# Supplementary Note: Stepwise Mutation of a Minibinder Against an ATP-Dependent Zinc Protease

The target is an ATP-dependent zinc protease from *Nitrosomonas* sp., possibly a single domain of it.

Target sequence: MLEKNDSENLPEAIQDSAKKTCSCDSNLDEETKKKLSDITETRTKTLLGGIENVFLDPPGMEFSARIDTGAQTSSLNALDIVEFERDGKPFVKFNLIHPFTGDKLELTRRLRRHVRIKGRGGRESHRRPVVKIRVVLADIDEQINFTLEDRSRFKHQILIGRNLLQDLAIVDVSRRNVATPKTENSDTASEIK

Starting binder sequence: SMSALERAARRFLRKYKRLLKFKRGIENVRFLAKQRFKELGLEKLFDEFMEIFMEVYEEAKAQ

Here is the predicted structure of the unmutated complex.
């Protein structure tokens, strides 16, 4: 990003057309002007549908996600999970599934911890690794913990829980893609074309 | 002096500058703006806002 001298080619035409200093503002009532001054205020929570597109980094891609206020933590579909140690620090290697091609995308992340999921009627707890990944969802940009598990049975590879939603969002489960657009190539068919 | 819509557009640009770095960043910002204008009851101004926003955004990119 560069700061540039702005005295080169600014006579007037470009400046006038770019500034939009039209008199239409004089026709707006005071209530409307006040509302516009609040356009970036975060007094209300972000409205999300039950399904939204989220950006994950890594891998730097968008995925469809179920938005689930009933879940405390978020989950990510991960296959071929291998834990290992490097220089005395724990890591986990796993594959994500590319949402359009189905190809495996290998990631390596620091292993933050494990969580235990108690099986119904079973004796054995199921341990799942936890990693931290940056999520961009609508106007929310946070690094959050994701539990890694095989979610291949579910339509949406990502579940977003309260560890992202708390204090930030309101969810209308009857709607989809309220705050994030659908991908251009996967309209209503929900398939790669 | 700037109009109220242009001031709002410049505020929106500043707030969502990082989002605009992604491939579909413009599309995402448009959806956020549409949602916000609906919340404020200003839906009739949304198209004009987006025209002004795009001009401000292109101006900022040209620098």

Everything said here about structure and binding comes from computational prediction, not from laboratory measurement.

## E27R

The first round changes one residue of the starting design. Glu27, on the binder's second helix, rests against the target's Pro181. The mutation replaces its negative charge with a positive one.

E27R is predicted to weaken binding, so the starting design remains the running best. The model finds no reliable placement for Arg27. The target has acidic residues nearby, so charge alone does not explain the result.

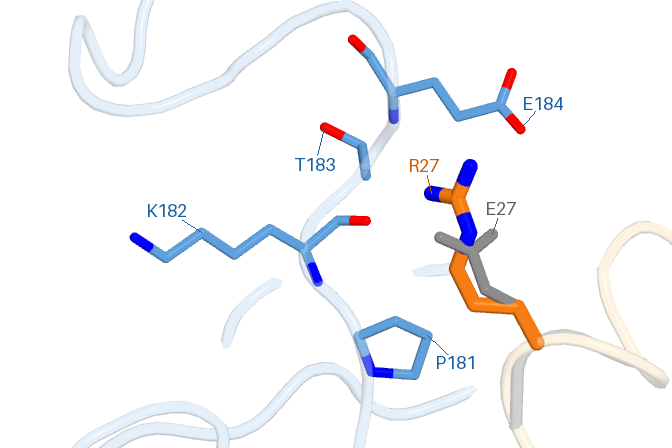
Close-up of E27R laid onto the earlier design's pose, with the old side chain in gray, the new one in orange and target residues Pro181, Lys182, Thr183 and Glu184 in blue. In every panel, a dashed line is a polar contact in that particular model; some don't hold up in repeat predictions, and the text doesn't count them.

## F22M

Phe22 sits in the loop between the binder's first two helices and packs against the target's Phe55 and Val136. This round swaps the aromatic ring for the flexible, still hydrophobic chain of methionine.

By the model, the variant is less likely to bind, and the starting design is kept. Met22 has no dependable modelled position. A plausible reason is that a flexible chain replaces a flat ring poorly beside Phe55.

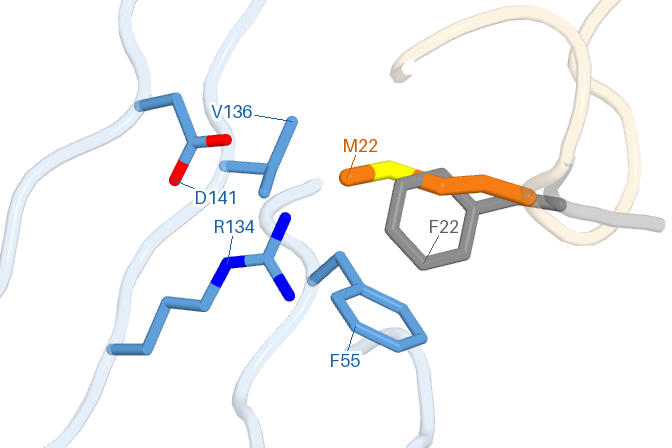
Close-up of F22M laid onto the earlier design's pose, with target residues Phe55, Arg134, Val136 and Asp141.

## R18Y

Arg18, on the first helix, forms a salt bridge with the target's Asp141, although the target's Arg134, of like charge, is also close. The mutation puts a neutral aromatic residue there.

The change is predicted to be damaging, and the running best is still the starting design. Tyr18 cannot be placed with confidence. The likely cost is the ionic partner of Asp141, which tyrosine cannot replace.

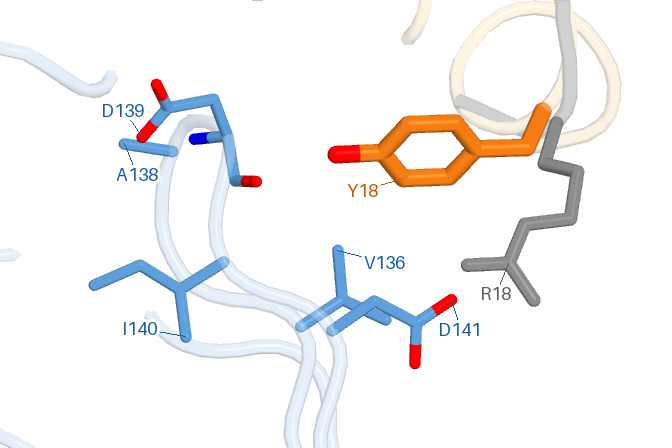
Close-up of R18Y laid onto the earlier design's pose, with target residues Val136, Ala138, Asp139, Ile140 and Asp141.

## E27R + N28Y + L40I

Three mutations on the second helix arrive together. Glu27 and Asn28 both lie against the target's Pro181. Leu40 packs on the target's Lys35, and its backbone hydrogen-bonds to that residue.

The combination is predicted to bind more tightly than the starting design and becomes the running best. The pose shifts. Arg27 now forms salt bridges with the target's Glu62, Glu184 and Asp187, while Tyr28 packs on Phe55, Val136 and Pro181 and its side chain hydrogen-bonds to the backbone of Asn53 and Val136. Ile40 keeps both contacts with Lys35. Elsewhere, the binder's Arg18 gains a salt bridge with Asp57 and its Leu19 packs on Phe55 and Val136. New charge pairing and aromatic contact probably both contribute, but this round cannot divide the credit. E27R alone was unfavorable in the starting design, so its effect appears to depend on its surroundings.

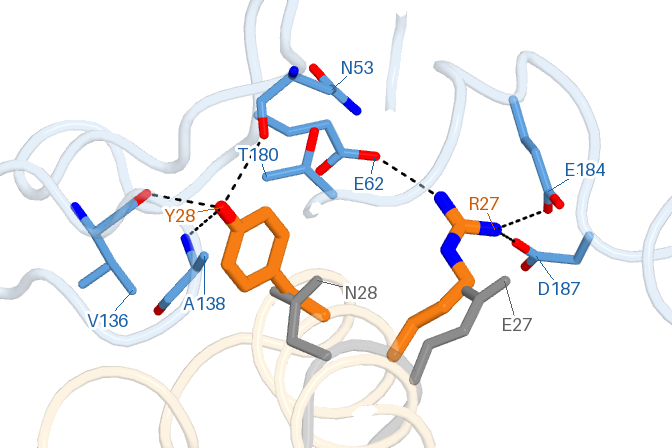
Close-up of N28Y and E27R, with target residues Asn53, Glu62, Val136, Ala138, Thr180, Glu184 and Asp187.

## R36D

Arg36, on the second helix, packs on the target's Ile39, and its side chain hydrogen-bonds to the backbone of Asp38, Ile39 and Glu41. The mutation substitutes a shorter side chain of opposite charge.

R36D ranks worse in the predictions and is not carried forward. Asp36 still touches Ile39 and finds a salt bridge with the target's Arg43, but the backbone hydrogen bonds vanish. The pose also moves, and the binder's Ala8 loses Leu36 and Ile39. One new ion pair seems not to repay the lost hydrogen bonding.

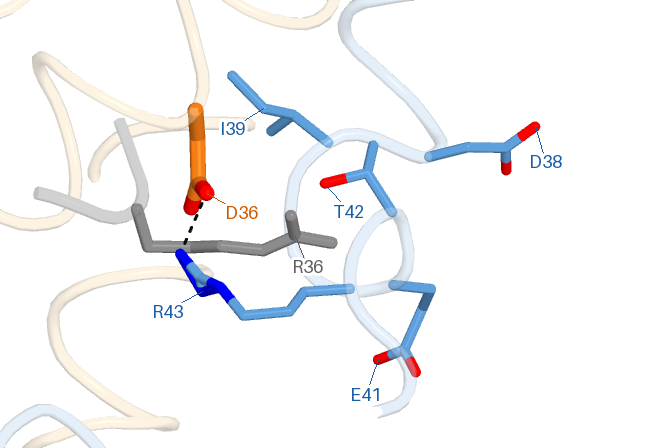
Close-up of R36D, with target residues Asp38, Ile39, Glu41, Thr42 and Arg43.

## Q35K

Gln35, also on the second helix, only grazes the target's Val178. Lysine brings a longer side chain and a positive charge.

This mutation is predicted to strengthen binding, and the design carrying it is the new running best. Lys35 now packs properly against Val178, perhaps because its longer hydrocarbon stretch covers more of that residue. Not every change is a gain: the binder's Arg18 gives up its salt bridge with Asp57, while Lys15 and Tyr16 gain contact with Asp139.

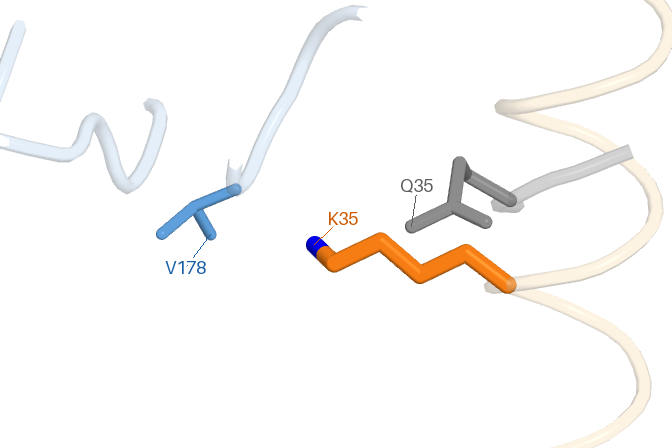
Close-up of Q35K, with target residue Val178.

## Y16F

Tyr16, on the first helix, packs on the target's Ala138 and Asp139 without a hydrogen bond to either. The mutation removes only its hydroxyl group.

Y16F is predicted to be advantageous and is carried forward as the running best. Phe16 touches Asp139 but no longer Ala138, and the binder's Arg18 now packs on Arg134. The contact list is hardly richer, so it does not account for the gain. One possibility is that the design no longer pays to bury a hydroxyl that had no partner.

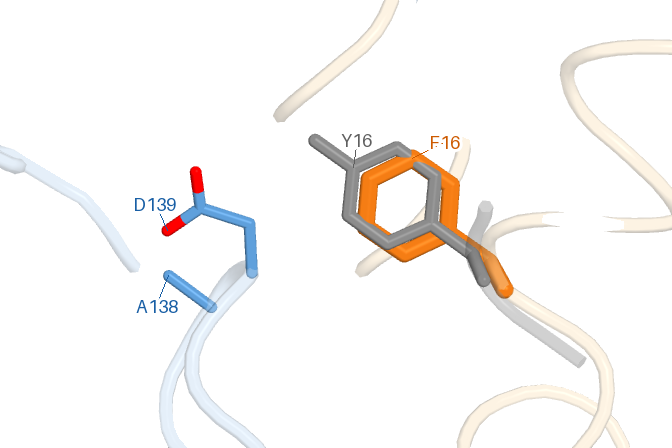
Close-up of Y16F, with target residues Ala138 and Asp139.

## A4M + R24Y + R27L

This round alters three separate positions. Ala4, at the start of the first helix, hydrogen-bonds through its backbone to the target's Asp25. Arg24, in the loop, forms a salt bridge with Glu62. Arg27 packs on Pro181, pairs with Glu184 and hydrogen-bonds to the backbone of Lys182.

The triple variant is predicted to bind far more weakly, and the running best does not change. Met4 keeps the backbone bond and adds contacts with Asp25, Lys33, Leu36 and Ser37. Tyr24 packs on Phe55 and Leu27 on Pro181, but both salt bridges are gone. Losing two charged partners for acidic target residues is a likely cause, though the three effects cannot be separated.

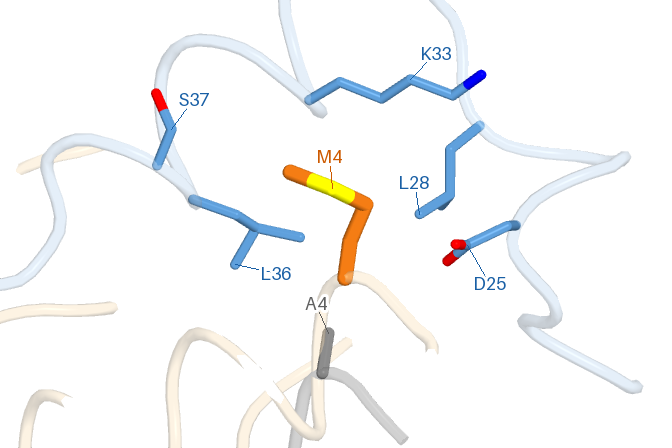
Close-up of A4M, with target residues Asp25, Leu28, Lys33, Leu36 and Ser37.

## L5I + I40F + E48R

Leu5, on the first helix, packs on the target's Leu36. Ile40, on the second, packs on Lys35 and holds it with a backbone hydrogen bond. Glu48, on the third, just reaches Ser23. All three change at once.

Together they are less likely to bind, according to the model, and are set aside. Ile5 moves its contact to Leu28, Phe40 adds Asp38 and Ile39 while keeping Lys35, and Arg48 meets Cys24. Meanwhile the binder's Ala8 loses Leu36 and Ile39, and Lys15 stops packing on Thr40. The new contacts seem not to offset this loosening along the first helix, and no single mutation can be blamed.

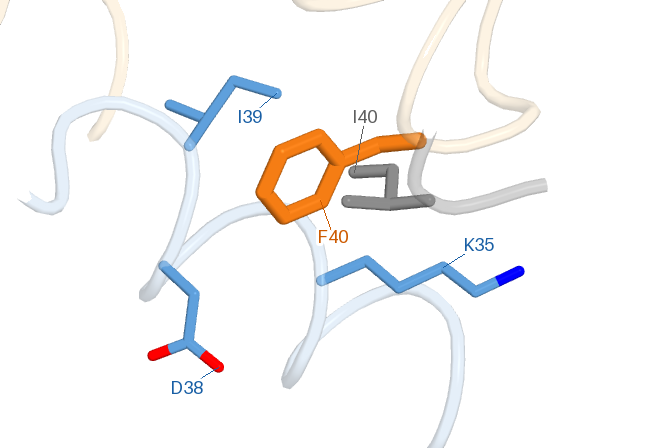
Close-up of I40F, with target residues Lys35, Asp38 and Ile39.

## L42Q

Leu42, on the third helix, packs on the target's Thr32, Lys35 and Leu36. Glutamine is similar in size but polar.

The predicted loss of binding is large, and the mutation is dropped. Gln42 gains a hydrogen bond to Thr32 but no longer packs on Lys35 or Leu36. The pose shifts, and the binder's Phe49 loses Ile39. A polar side chain is probably a poor match for Leu36.

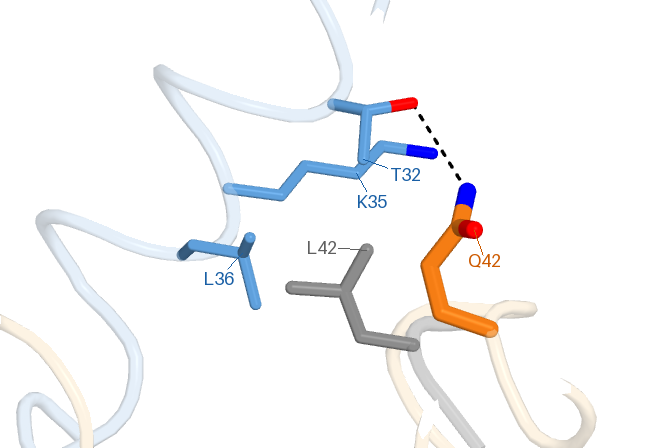
Close-up of L42Q, with target residues Thr32, Lys35 and Leu36.

## R7I

Arg7, on the first helix, makes only light contact with the target's Asp25. Isoleucine removes the charge and shortens the side chain.

For so slight a contact, the outcome is striking: R7I ranks far worse by prediction, and the running best stands. Ile7 has no lasting contact with the target, and the binder's Phe16 loses Asp139. Loss of a positive charge near Asp25 may matter, though the contacts explain only part of so large a drop.

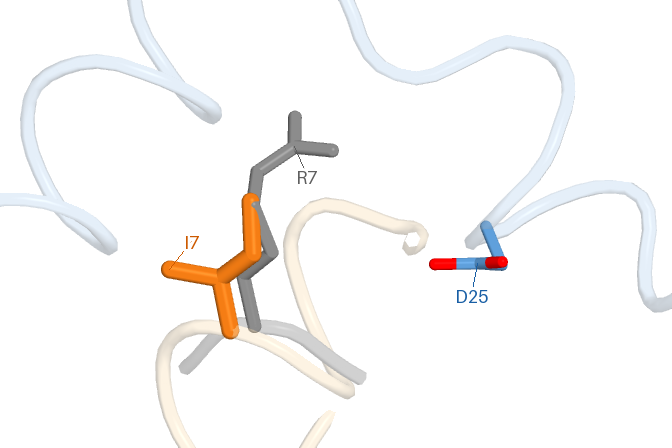
Close-up of R7I, with target residue Asp25.

## A8L

Ala8, on the first helix, is a small residue packed on the target's Leu36 and Ile39. Leucine offers more hydrophobic surface in the same place.

A8L is predicted to be severely damaging and is rejected. Leu8 touches the same two residues, but the binder's Phe12 loses Ile39 and Lys15 stops packing on Thr40. The bulkier side chain may crowd a tight spot and push its neighbors out of place.

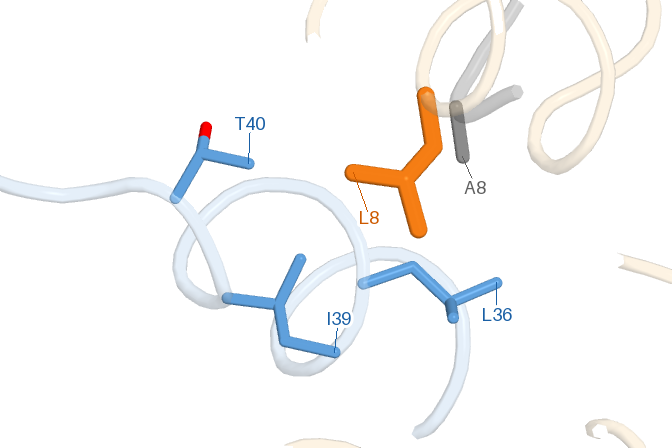
Close-up of A8L, with target residues Leu36, Ile39 and Thr40.

## R11A + R27Q + R36K

Three arginines are replaced here. Arg11 skims the target's Leu36, Ser37 and Thr40. Arg27 packs on Pro181, pairs with Glu184 and hydrogen-bonds to the backbone of Lys182. Arg36 packs on Ile39 and hydrogen-bonds to the backbone of Asp38 and Ile39.

The set is predicted to weaken binding, leaving the running best in place. Ala11 and Gln27 make only faint contact. Lys36 still packs on Ile39, but its hydrogen bond now goes to the backbone of Glu41. The loss of Arg27's ion pair is one likely contributor, but the shares remain unknown.

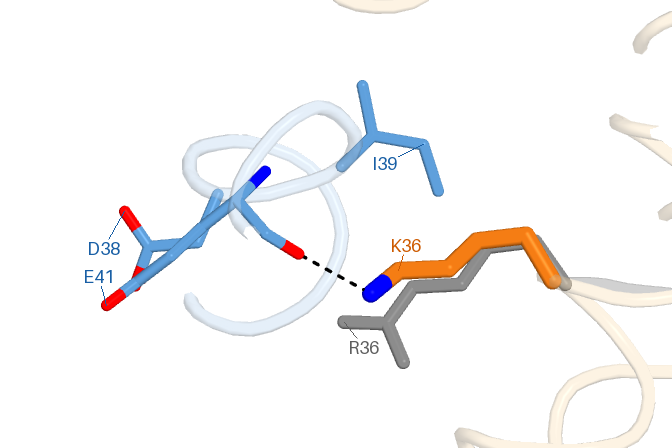
Close-up of R36K, with target residues Asp38, Ile39 and Glu41.

## F16I

Phe16, itself the product of an earlier round, packs on the target's Asp139. Isoleucine stays hydrophobic but is smaller and has no ring.

Binding is predicted to be much weaker, so Phe16 stays. The model cannot settle on a position for Ile16. This suggests that the aromatic ring matters here, not just hydrophobic character.

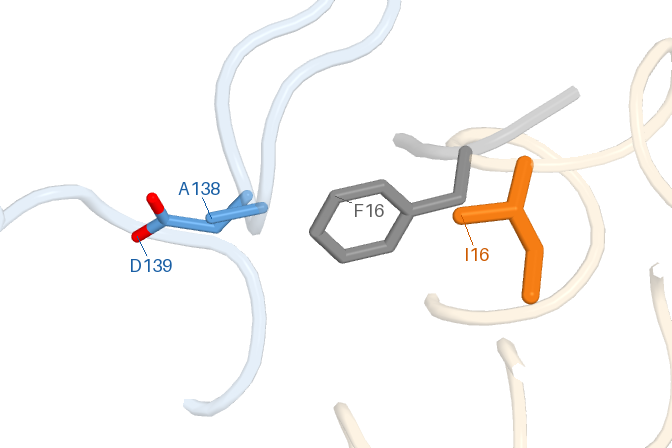
Close-up of F16I, with target residues Ala138 and Asp139.

## F31Y

Phe31, on the second helix, packs on a run of target residues: Val178, Ala179, Thr180 and Pro181. The mutation adds a hydroxyl to its ring.

F31Y ranks worse in the model and is not adopted. Yet Tyr31 keeps all four contacts and adds side-chain hydrogen bonds to the backbone of Asn177 and Val178. The contacts therefore do not explain the result; the cost of burying a polar group is one possibility.

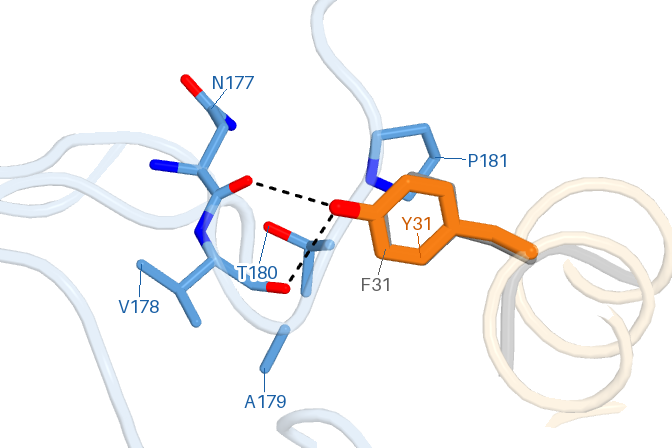
Close-up of F31Y, with target residues Asn177, Val178, Ala179, Thr180 and Pro181.

## F22Y

The loop residue Phe22 is tested again, now packing on the target's Phe55, Asp57, Gly60 and Val136. Tyrosine preserves the ring and adds a hydroxyl.

The model expects weaker binding, and phenylalanine is retained. Tyr22 hydrogen-bonds to Asp57 and reaches Pro59, but loses Val136. The binder's Phe16 and Arg18 also lose contacts. The added polarity may suit this largely hydrophobic contact less well.

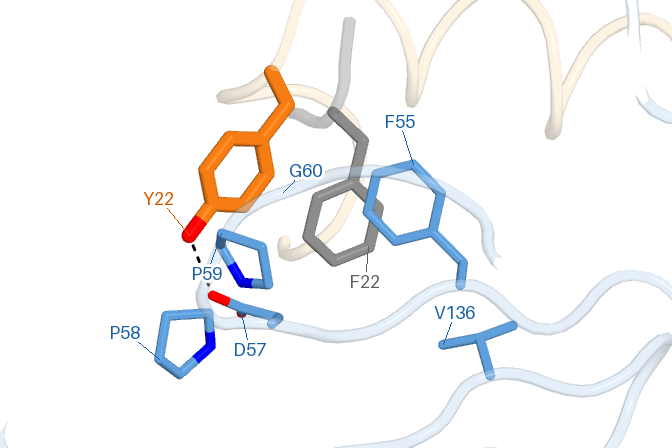
Close-up of F22Y, with target residues Phe55, Asp57, Pro58, Pro59, Gly60 and Val136.

## R18Y + L32K + F37Y

R18Y returns with two partners. Arg18 now packs on the target's Arg134 and Val136 as well as pairing with Asp141. Leu32 packs on Ala138, and Phe37 on Leu36 and Ile39.

The trio is predicted to be highly damaging, and the running best is unchanged. None of the new side chains has a trustworthy modelled position. R18Y was also unfavorable alone in the starting design, so it may contribute; L32K and F37Y cannot be judged separately.

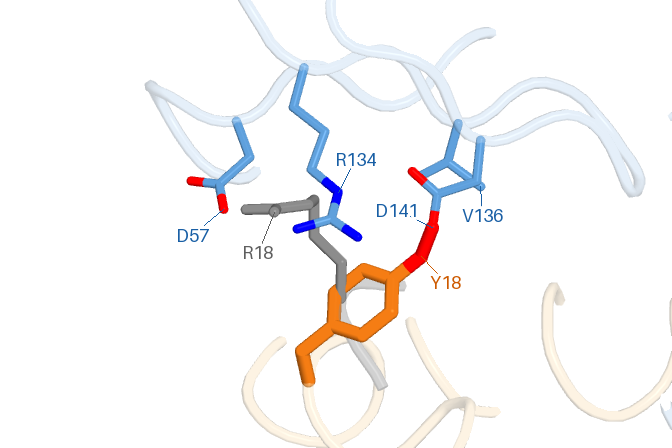
Close-up of R18Y, with target residues Asp57, Arg134, Val136 and Asp141.

## F12Y

Phe12, on the first helix, packs on the target's Ile39 and Thr40. Once more, the mutation adds a ring hydroxyl.

F12Y is less likely to bind, by the model, and is not kept. Tyr12 touches the same two residues and gains no hydrogen bond. The binder's Ile40 stops packing on Lys35, but these small differences do not clearly explain the outcome.

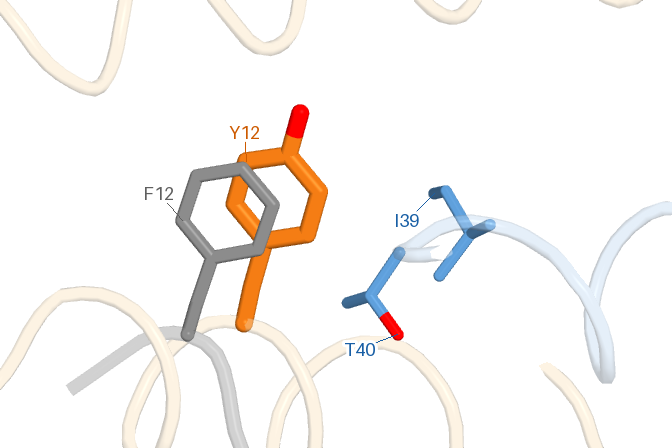
Close-up of F12Y, with target residues Ile39 and Thr40.

## Final design

The overall best is the design reached with Y16F. It carries Y16F, E27R, N28Y, Q35K and L40I, and is predicted to bind far more tightly than the starting design.

Final binder sequence: SMSALERAARRFLRKFKRLLKFKRGIRYVRFLAKKRFKEIGLEKLFDEFMEIFMEVYEEAKAQ

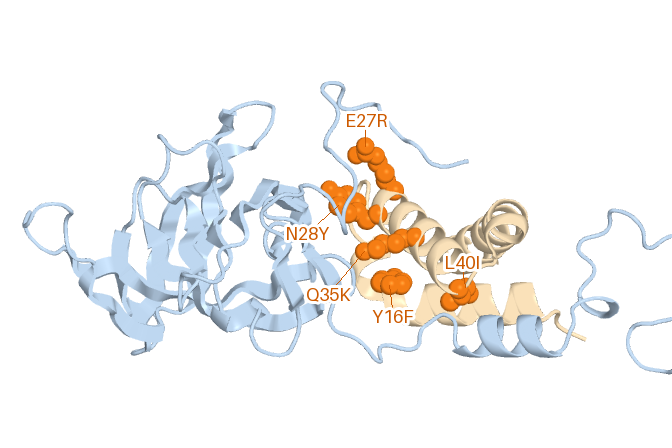
The whole final complex, with the target in pale blue, the binder in pale orange and the side chains that differ from the start as orange spheres.

## What this target wants from a binder

The predictions favor a hydrophobic core flanked by positive charge. Against the target's Leu36 and Ile39, they favor Phe12 and Leu42, with a small residue, Ala8, between the helices and the target. Phe22 suits the surface around Phe55 and Val136, where neither methionine nor tyrosine does as well. Phe31 suits the stretch from Val178 to Pro181, and Phe16 the area by Asp139.

A ring hydroxyl is disfavored at positions 12, 16, 22 and 31, even where it finds a hydrogen bond. Tyr28 may be an exception, since it packs and hydrogen-bonds in the best design, but it was never tested apart from E27R and L40I.

Positive side chains suit the acidic edges. Arg18 faces Asp141, Arg7 lies near Asp25, and Arg36 holds the backbone around Ile39. Lys35 improves on glutamine beside Val178. Arg24 and Arg27 pair with Glu62 and Glu184, but their replacements were tested only in combinations, and Arg27 was unfavorable when introduced alone.

The predictions advise against polar residues at position 42, extra bulk at position 8, and loss of positive charge at positions 7, 18 and 36. They also caution against judging a mutation by its own new contacts, since several variants gained contacts and still ranked worse.